Mutations in a minibinder against a Rothia thioesterase domain-containing protein

The target is a thioesterase domain-containing protein from Rothia, and the sequence shown may be a single domain of it. The site is a face of β-strands and an adjoining loop, which an 83-residue minibinder meets mainly with two helices. Structures and effects on binding are all computed, and none has been measured.

Target sequence: MTDSCLELSPTVIAELTAHGVPEKLHPLFPHGLGGLIPAMGIRLSELSAERAVATMPVAPNTQPAGLLHGGASVVLAETLGSLASGVHGGVERMAVGVDVNATHLRPATAGYVTAVCTAVKLGRTVCVHTIEITDEAGRGVCSARITNMLIPRTAR

Starting binder: GSLKEEVKEMLEEIREFVEEDEDDDDFDEEKFDKAEKMLHVLKDYIDWMAENGNPDAEEAQEYMQKEYEAFMKELKEKKKKKQ

This is the structural model for those sequences.
């Protein structure tokens, strides 16, 4: 057990805090949240293995007609499922994606969408989550299901 | 640690996923397809760790190589017989 496993850089702590990661979960993300979460404006309001909630703005995540890109919805779904699975895996295991399936229900044109991620299965090796994404009026925008596998964390 | 032992347990759990979750008596082709995806992901990740200088992964890689082919064959045979 080394001191480096017990300390997070101030920069990482600031990133995790700014994007809504609960303080008790910060040790699970020693390298932050990656580049896509800040680039797409994703902000968490809840994060646990069983449930995660986040928002994402439509702009600038748009396709050529100015609507929310369907792929952006998939990234949001992937993100929440992977983070929730990572919480379940704890410090010893990390989540890697197996597949995601998404059905696009309605365009989103402005403002924010909200994603609610809910666990279907939290196994030692296999996690399955559903993600429901809605517009500001509460109408369904995208419905997704993601499978993650928990593998041992590398030393790096 | 014991990356090889983790791989062994993960393979057992993937097998259980295919065999235990039979609540729906009808064959679910997507269940077998998903198990095949899990095996591919696991093998590729172990291979990557070993090839990128993770010395603890080399033994796990050898184990995974031997088990992967047999397990994939088993899944494909089960899928054919259920169709």
């Amino acid at each position: 057990m080394t001191d480096s496993c017990l300390e997070l850089s101030p920069t990482v702590i600031a990133e995790l805090t700014a994007h809504g990661v609960p303080e008790k979960l910060h040790p699970l993300f020693p390298h932050g949240l990656g580049g896509l979460i800040p680039a797409m404006g994703i902000r968490l309001s809840e994060l646990s293995a069983e449930r995660a909630v986040a928002t994402m703005p439509v702009a600038p995540n748009t396709q050529p007609a100015g609507l929310l890109h369907g792929g952006a919805s998939v990234v949001l779904a992937e993100t929440l499922g992977s983070l929730a699975s990572g919480v379940h895996g704890g410090v010893e295991r990390m989540a890697v994606g197996v597949d995601v399936n998404a059905t696009h229900l309605r365009p989103a044109t402005a403002g924010y969408v909200t994603a609610v991620c809910t666990a279907v299965k939290l196994g030692r090796t296999v996690c399955v989550h559903t993600i429901e994404i809605t517009d500001e009026a509460g109408r369904g925008v995208c419905s997704a299901r993601i499978t993650n596998m928990l593998i041992p964390r590398t030393a790096r | 640690g014991s990356l090889k032992e983790e791989v062994k347990e993960m393979l057992e759990e993937i097998r259980e996923f295919v065999e235990e979750d039979e609540d729906d008596d009808d064959f679910d082709e997507e269940k077998f397809d998903k198990a095949e995806k899990m095996l591919h992901v696991l093998k590729d990740y172990i291979d990557w760790m070993a090839e990128n200088g993770n010395p603890d992964a080399e033994e796990a890689q050898e184990y995974m190589q031997k088990e992967y082919e047999a397990f994939m064959k088993e899944l494909k045979e089960k899928k054919k017989k259920k169709q």

The target's strands present hydrophobic Val98, Val126, Met149 and Ile151 alongside charged Asp99, Lys121 and Arg145, while the loop carries Arg124 and Thr125. Each step mutates the parent sequence, meaning the best design so far, and is judged against it. Mutated residues are the binder's, and their contact partners are the target's.

The first step is Glu13Met, in helix 1. Glu13 lies against the target loop, forming a salt bridge with Arg124 and hydrogen bonds with Thr125, including its backbone. The predicted effect is negative, and the binder cannot be placed with confidence. Methionine probably offers too little in exchange for those polar bonds.

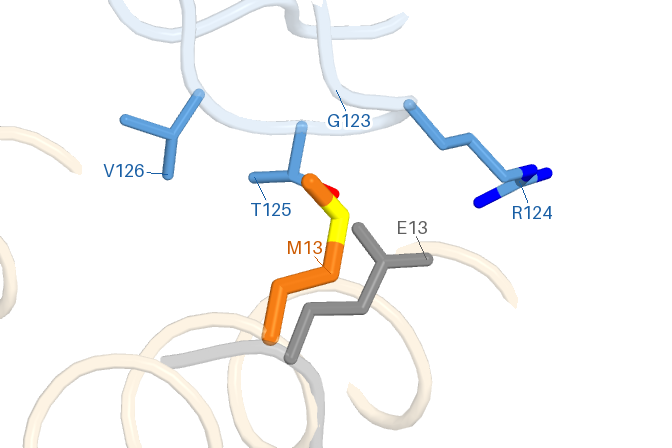
Glu13Met, overlaid on the parent's pose near Arg124 and Thr125, with the old side chain gray, the new one orange and target residues blue. Throughout, dashed lines are the polar contacts of just the one model drawn; the description keeps to bonds found in a majority of the models.

Gly53Ala alters a binder loop residue whose backbone hydrogen-bonds to Arg156. The predicted effect is neutral. Ala53 has no lasting contact, and binder Leu3 leaves Pro152, suggesting that neither interaction matters much.

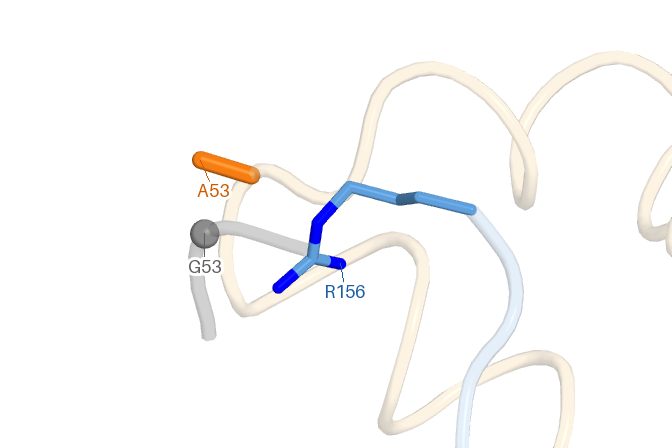
Gly53Ala beside target Arg156.

In helix 2, Lys34Phe replaces a side chain that pairs with Asp99 and both touches and hydrogen-bonds to Thr147. The effect is predicted to be negative, with no reliable binding pose. A large, rigid ring may fit poorly against the strands here.

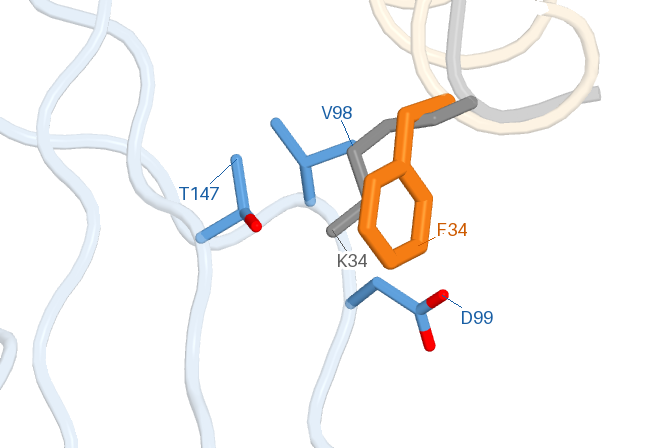
Lys34Phe with target Val98, Asp99 and Thr147.

Asn52Trp enlarges a helix 2 residue that only grazes Arg156. The prediction is essentially unchanged. Trp52 finds no stable partner, so the added surface apparently goes unused.

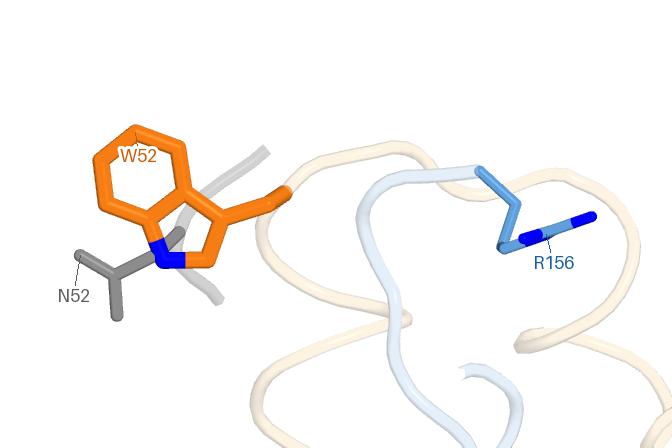
Asn52Trp near target Arg156.

Met38Asp changes the helix 2 residue resting on Val98, Val126 and Met149. Here the predicted effect is strongly negative, and the placement becomes uncertain. The likely cost is burying a carboxylate among nonpolar groups that cannot replace its water.

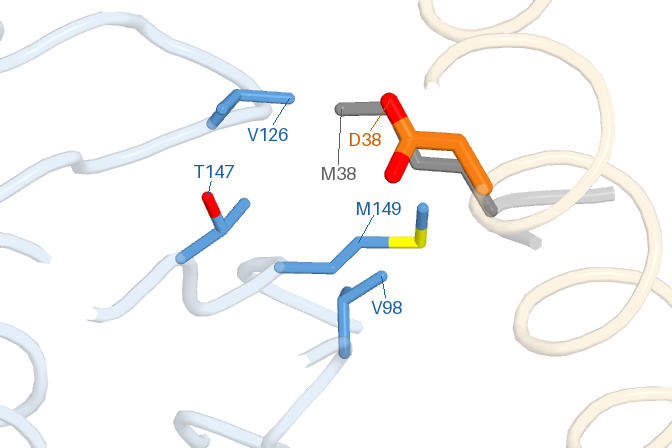
Met38Asp among target Val98, Val126, Thr147 and Met149.

Met38Ala shortens the same side chain over that hydrophobic patch. The predicted effect is about neutral. Ala38 reaches only Val98 and binder Glu13 loses its bond to the Thr125 backbone, but binder Phe17 now touches Lys121 and Lys37 settles against Asp99. The patch seems to tolerate lost bulk much better than added charge.

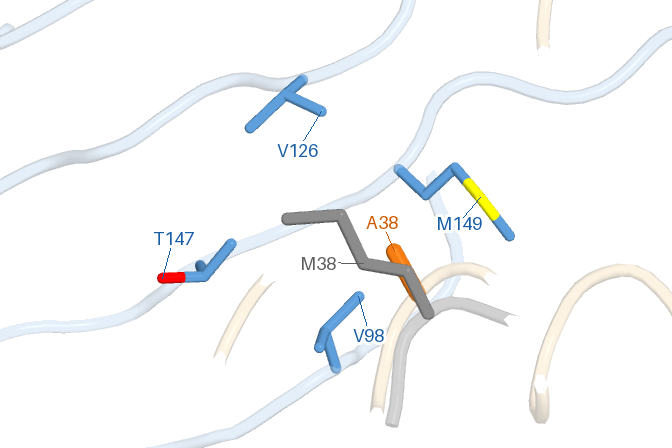
Met38Ala among target Val98, Val126, Thr147 and Met149.

Glu13Trp puts an indole in place of the glutamate bonded to Arg124 and Thr125. Predicted binding holds about level. Trp13 lies on Thr125 and Val126, while binder Lys34 stops packing against Thr147. The broad ring may recover through packing what it forfeits in polar bonds, as methionine evidently does not.

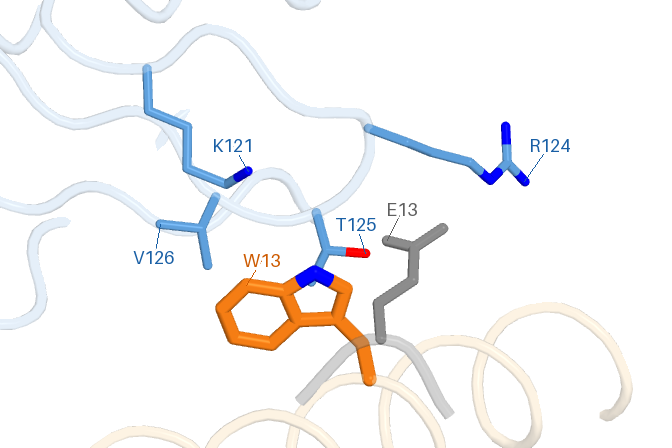
Glu13Trp with target Lys121, Arg124, Thr125 and Val126.

Leu3Phe/Leu42Gln changes both helices: Leu3 touches Pro152, and Leu42 brushes Met149 and Ile151. The pair has a large negative predicted effect and yields no dependable pose. Glutamine may be too polar beside the hydrophobic patch, or phenylalanine too bulky, but the two cannot be separated.

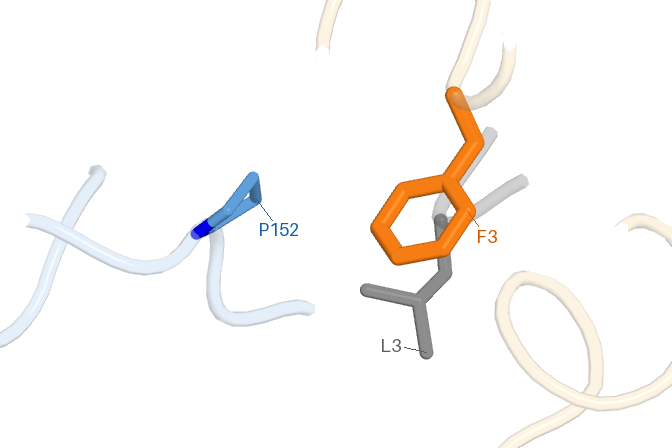
Leu3Phe beside target Pro152.

Glu6Phe replaces a helix 1 residue that forms a salt bridge with Arg124 and leans on Pro152. The predicted effect is negative, and the binder's position is left in doubt. Either the ring's bulk or the loss of a polar group could be responsible.

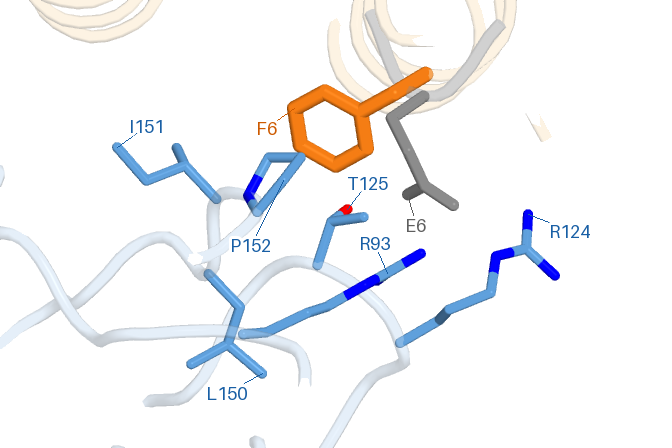
Glu6Phe with nearby target residues, including Arg124, Ile151 and Pro152.

Glu6Gln/Glu9Leu removes two helix 1 charges, each paired with Arg124. There is no appreciable predicted effect. Gln6 keeps the Pro152 contact and Leu9 lies along Arg124. These salt bridges appear dispensable while binder Glu13 remains, which points to size or hydrophobicity as the trouble with Phe6.

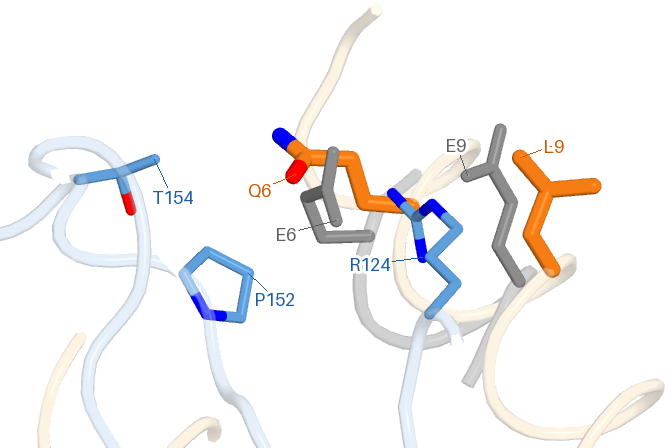
Glu6Gln/Glu9Leu with target Arg124, Pro152 and Thr154.

Glu13Asp shortens the acid that engages Arg124 and Thr125 by one methylene. The predicted effect is positive, and the variant becomes the parent sequence. Asp13 retains the packing, the salt bridge and a Thr125 hydrogen bond, though not the one to the backbone. Elsewhere in the binder, Glu9 packs against Arg124, Tyr45 hydrogen-bonds to the Pro152 backbone, and Glu6 loses its bridge to Arg124. The shorter acid may let the helices seat more snugly.

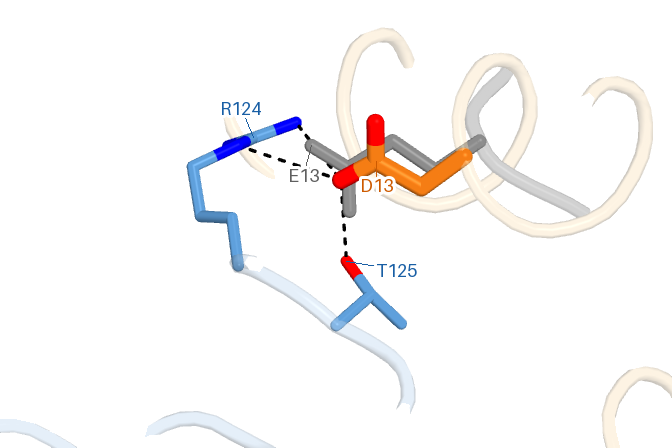
Glu13Asp beside target Arg124 and Thr125.

Lys34Ile replaces a lysine that, in this parent, touches Val98, bonds to Asp99 and Thr147, and sits near the like charge of Arg145. The predicted effect is strongly positive, so Ile34 is carried forward. It packs against Asp99 and Thr147, and binder Phe27 gains contact with Arg145. Relief of repulsion plausibly helps, but phenylalanine also removed the charge, so isoleucine's compact shape probably matters too.

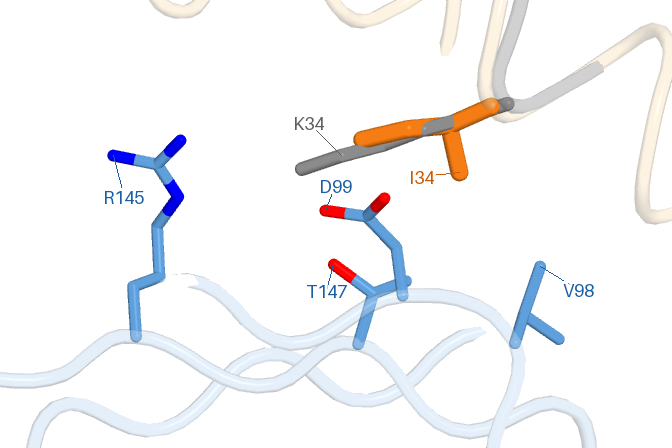
Lys34Ile with target Val98, Asp99, Arg145 and Thr147.

Asp13Leu/Lys37Met removes the acid facing Arg124 and Thr125 together with a helix 2 lysine that touches Val98 and pairs with Asp99. The predicted effect is strongly negative, and no trustworthy pose emerges. Losing a salt bridge on each helix is a plausible cause, though each mutation's share is unknown.

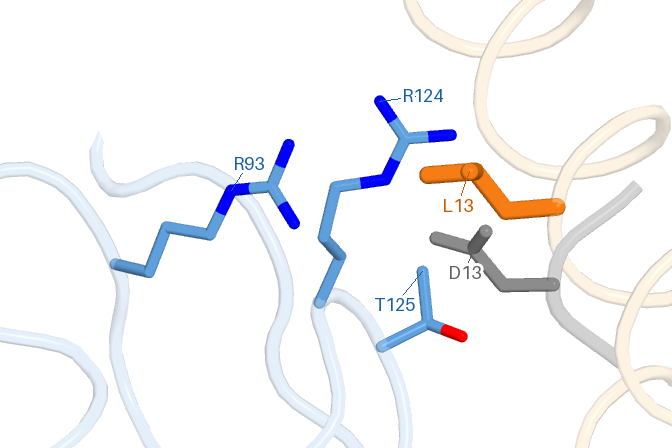
Asp13Leu with target Arg93, Arg124 and Thr125.

Phe27Leu trims a helix 2 ring that rests on Val128 and Arg145. This has a negative predicted effect. Leu27 misses Val128 and scarcely reaches Arg145, probably leaving this end of the interface less well packed.

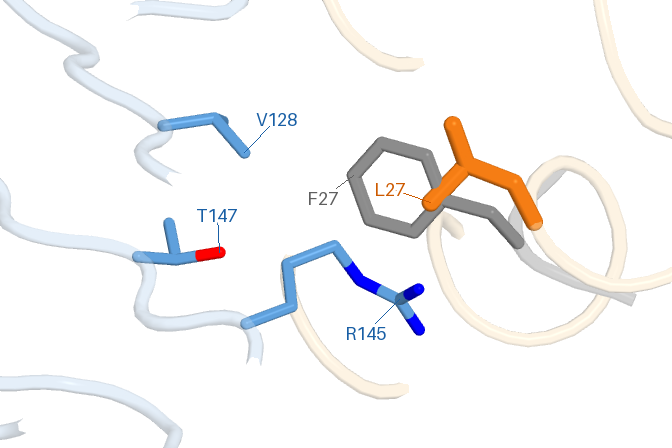
Phe27Leu with target Val128, Arg145 and Thr147.

In Met10Leu/Glu30Gln, the helix 1 methionine spans Thr125, Met149, Ile151 and Pro152, and the helix 2 glutamate pairs with Arg145 while lying near the like-charged Asp99. Together they have a negative predicted effect. Leu10 touches only Thr125, Gln30 makes a hydrogen bond to Arg145 instead of a salt bridge, and binder Glu6 loses a bridge to Arg156. Reduced packing, weaker charge pairing or both could be responsible.

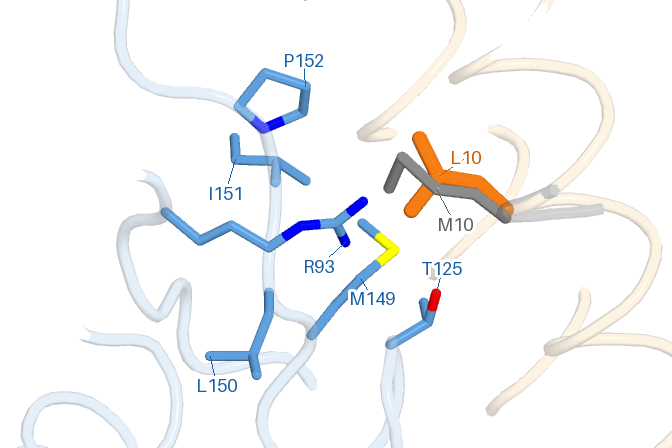
Met10Leu with nearby target residues, including Thr125, Met149, Ile151 and Pro152.

Asp13Val substitutes a small hydrophobic residue for the acid bonded to Arg124 and Thr125. The predicted effect is large and negative, with no convincing placement. Valine has neither a carboxylate nor tryptophan's broad surface, and it is a modest helix former, all of which may contribute.

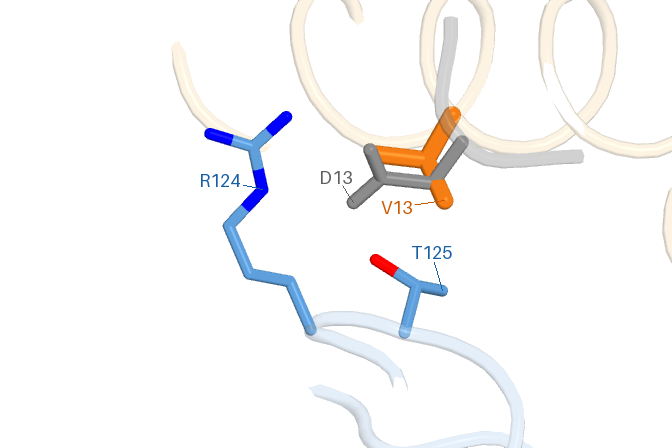
Asp13Val beside target Arg124 and Thr125.

Glu30Arg/Tyr45Phe reverses the charge lying between Asp99 and Arg145 and removes a hydroxyl from helix 2. Tyr45 touches Met94, Ile151, Pro152 and Thr154, hydrogen-bonding to the backbone of the latter two. The net predicted effect is neutral. Arg30 pairs with Asp99, while Phe45 keeps its packing except on Met94 but loses the hydrogen bonds. The binder's Lys37 also parts from Asp99, Met10 from Met149 and Glu6 from Arg156. Gains and losses may cancel.

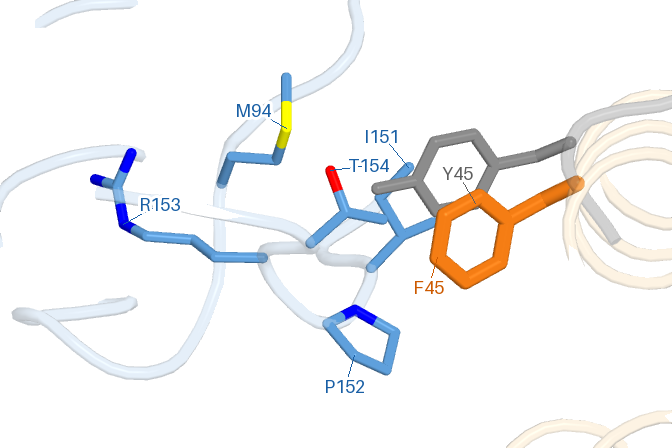
Tyr45Phe with target Met94, Ile151, Pro152, Arg153 and Thr154.

Glu22Phe/Phe27Leu combines a change in the binder's loop, where Glu22 has no regular partner, with trimming of the ring on Val128 and Arg145. The predicted effect is positive, and both mutations are kept. Phe22 packs against Val120 and Lys121, Leu27 rests on Arg145, and binder Glu6 loses its bridge to Arg156. Since Phe27Leu alone is unfavorable in the same parent, the gain points to Phe22, which likely extends the interface over valine and the aliphatic part of lysine. Glu22Phe is not tested alone.

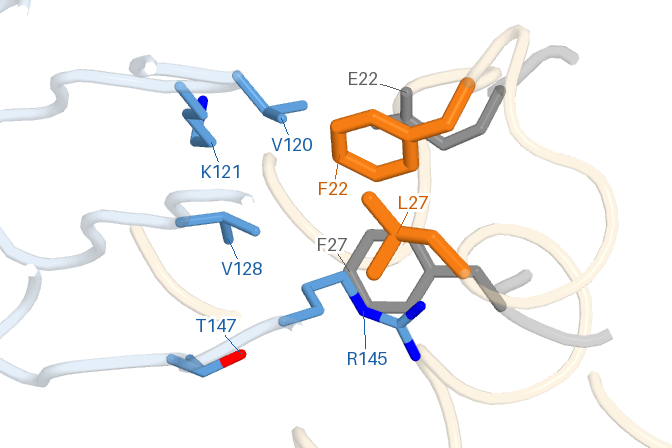
Glu22Phe/Phe27Leu with target Val120, Lys121, Val128, Arg145 and Thr147.

The best design overall is Glu13Asp/Glu22Phe/Phe27Leu/Lys34Ile. Its interface is modelled with confidence, and it is predicted to bind far better than the starting design.

Final binder: GSLKEEVKEMLEDIREFVEEDFDDDDLDEEKFDIAEKMLHVLKDYIDWMAENGNPDAEEAQEYMQKEYEAFMKELKEKKKKKQ

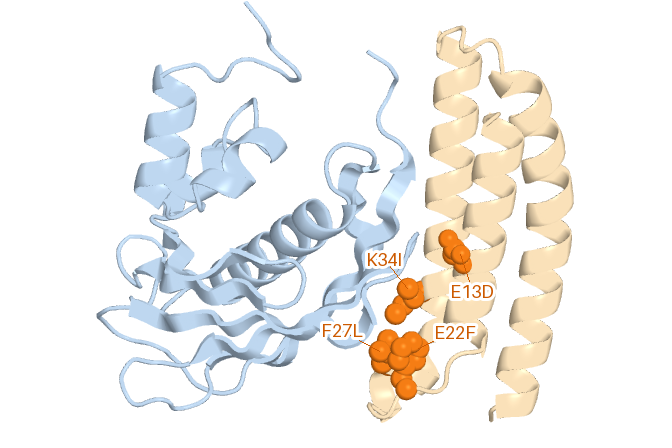
The final complex, with the target pale blue, the binder pale orange and side chains that differ from the start as orange spheres.

Against this target, the predictions favor a short acid at binder position 13 to meet Arg124 and Thr125, a compact aliphatic residue at 34 over Asp99 and Thr147, and an aromatic ring at 22 on Val120 and Lys121. Position 27 prefers phenylalanine to leucine in the only direct comparison. Position 38 should stay nonpolar, though it can be small, and the binder's Met10, Val41 and Tyr45 cover the neighboring Met149 and Ile151. Binder Glu20, Glu30 and Lys37 complement the target's Lys121, Arg145 and Asp99, although their individual contributions are untested.

The predictions disfavor an acid at binder position 38, phenylalanine at 6 or 34, and methionine or valine at 13, where tryptophan is merely tolerated. Leu3Phe/Leu42Gln, Met10Leu/Glu30Gln and Asp13Leu/Lys37Met are disfavored as pairs. The mutations tried at 52 and 53, near the target's C-terminus, offer no predicted gain.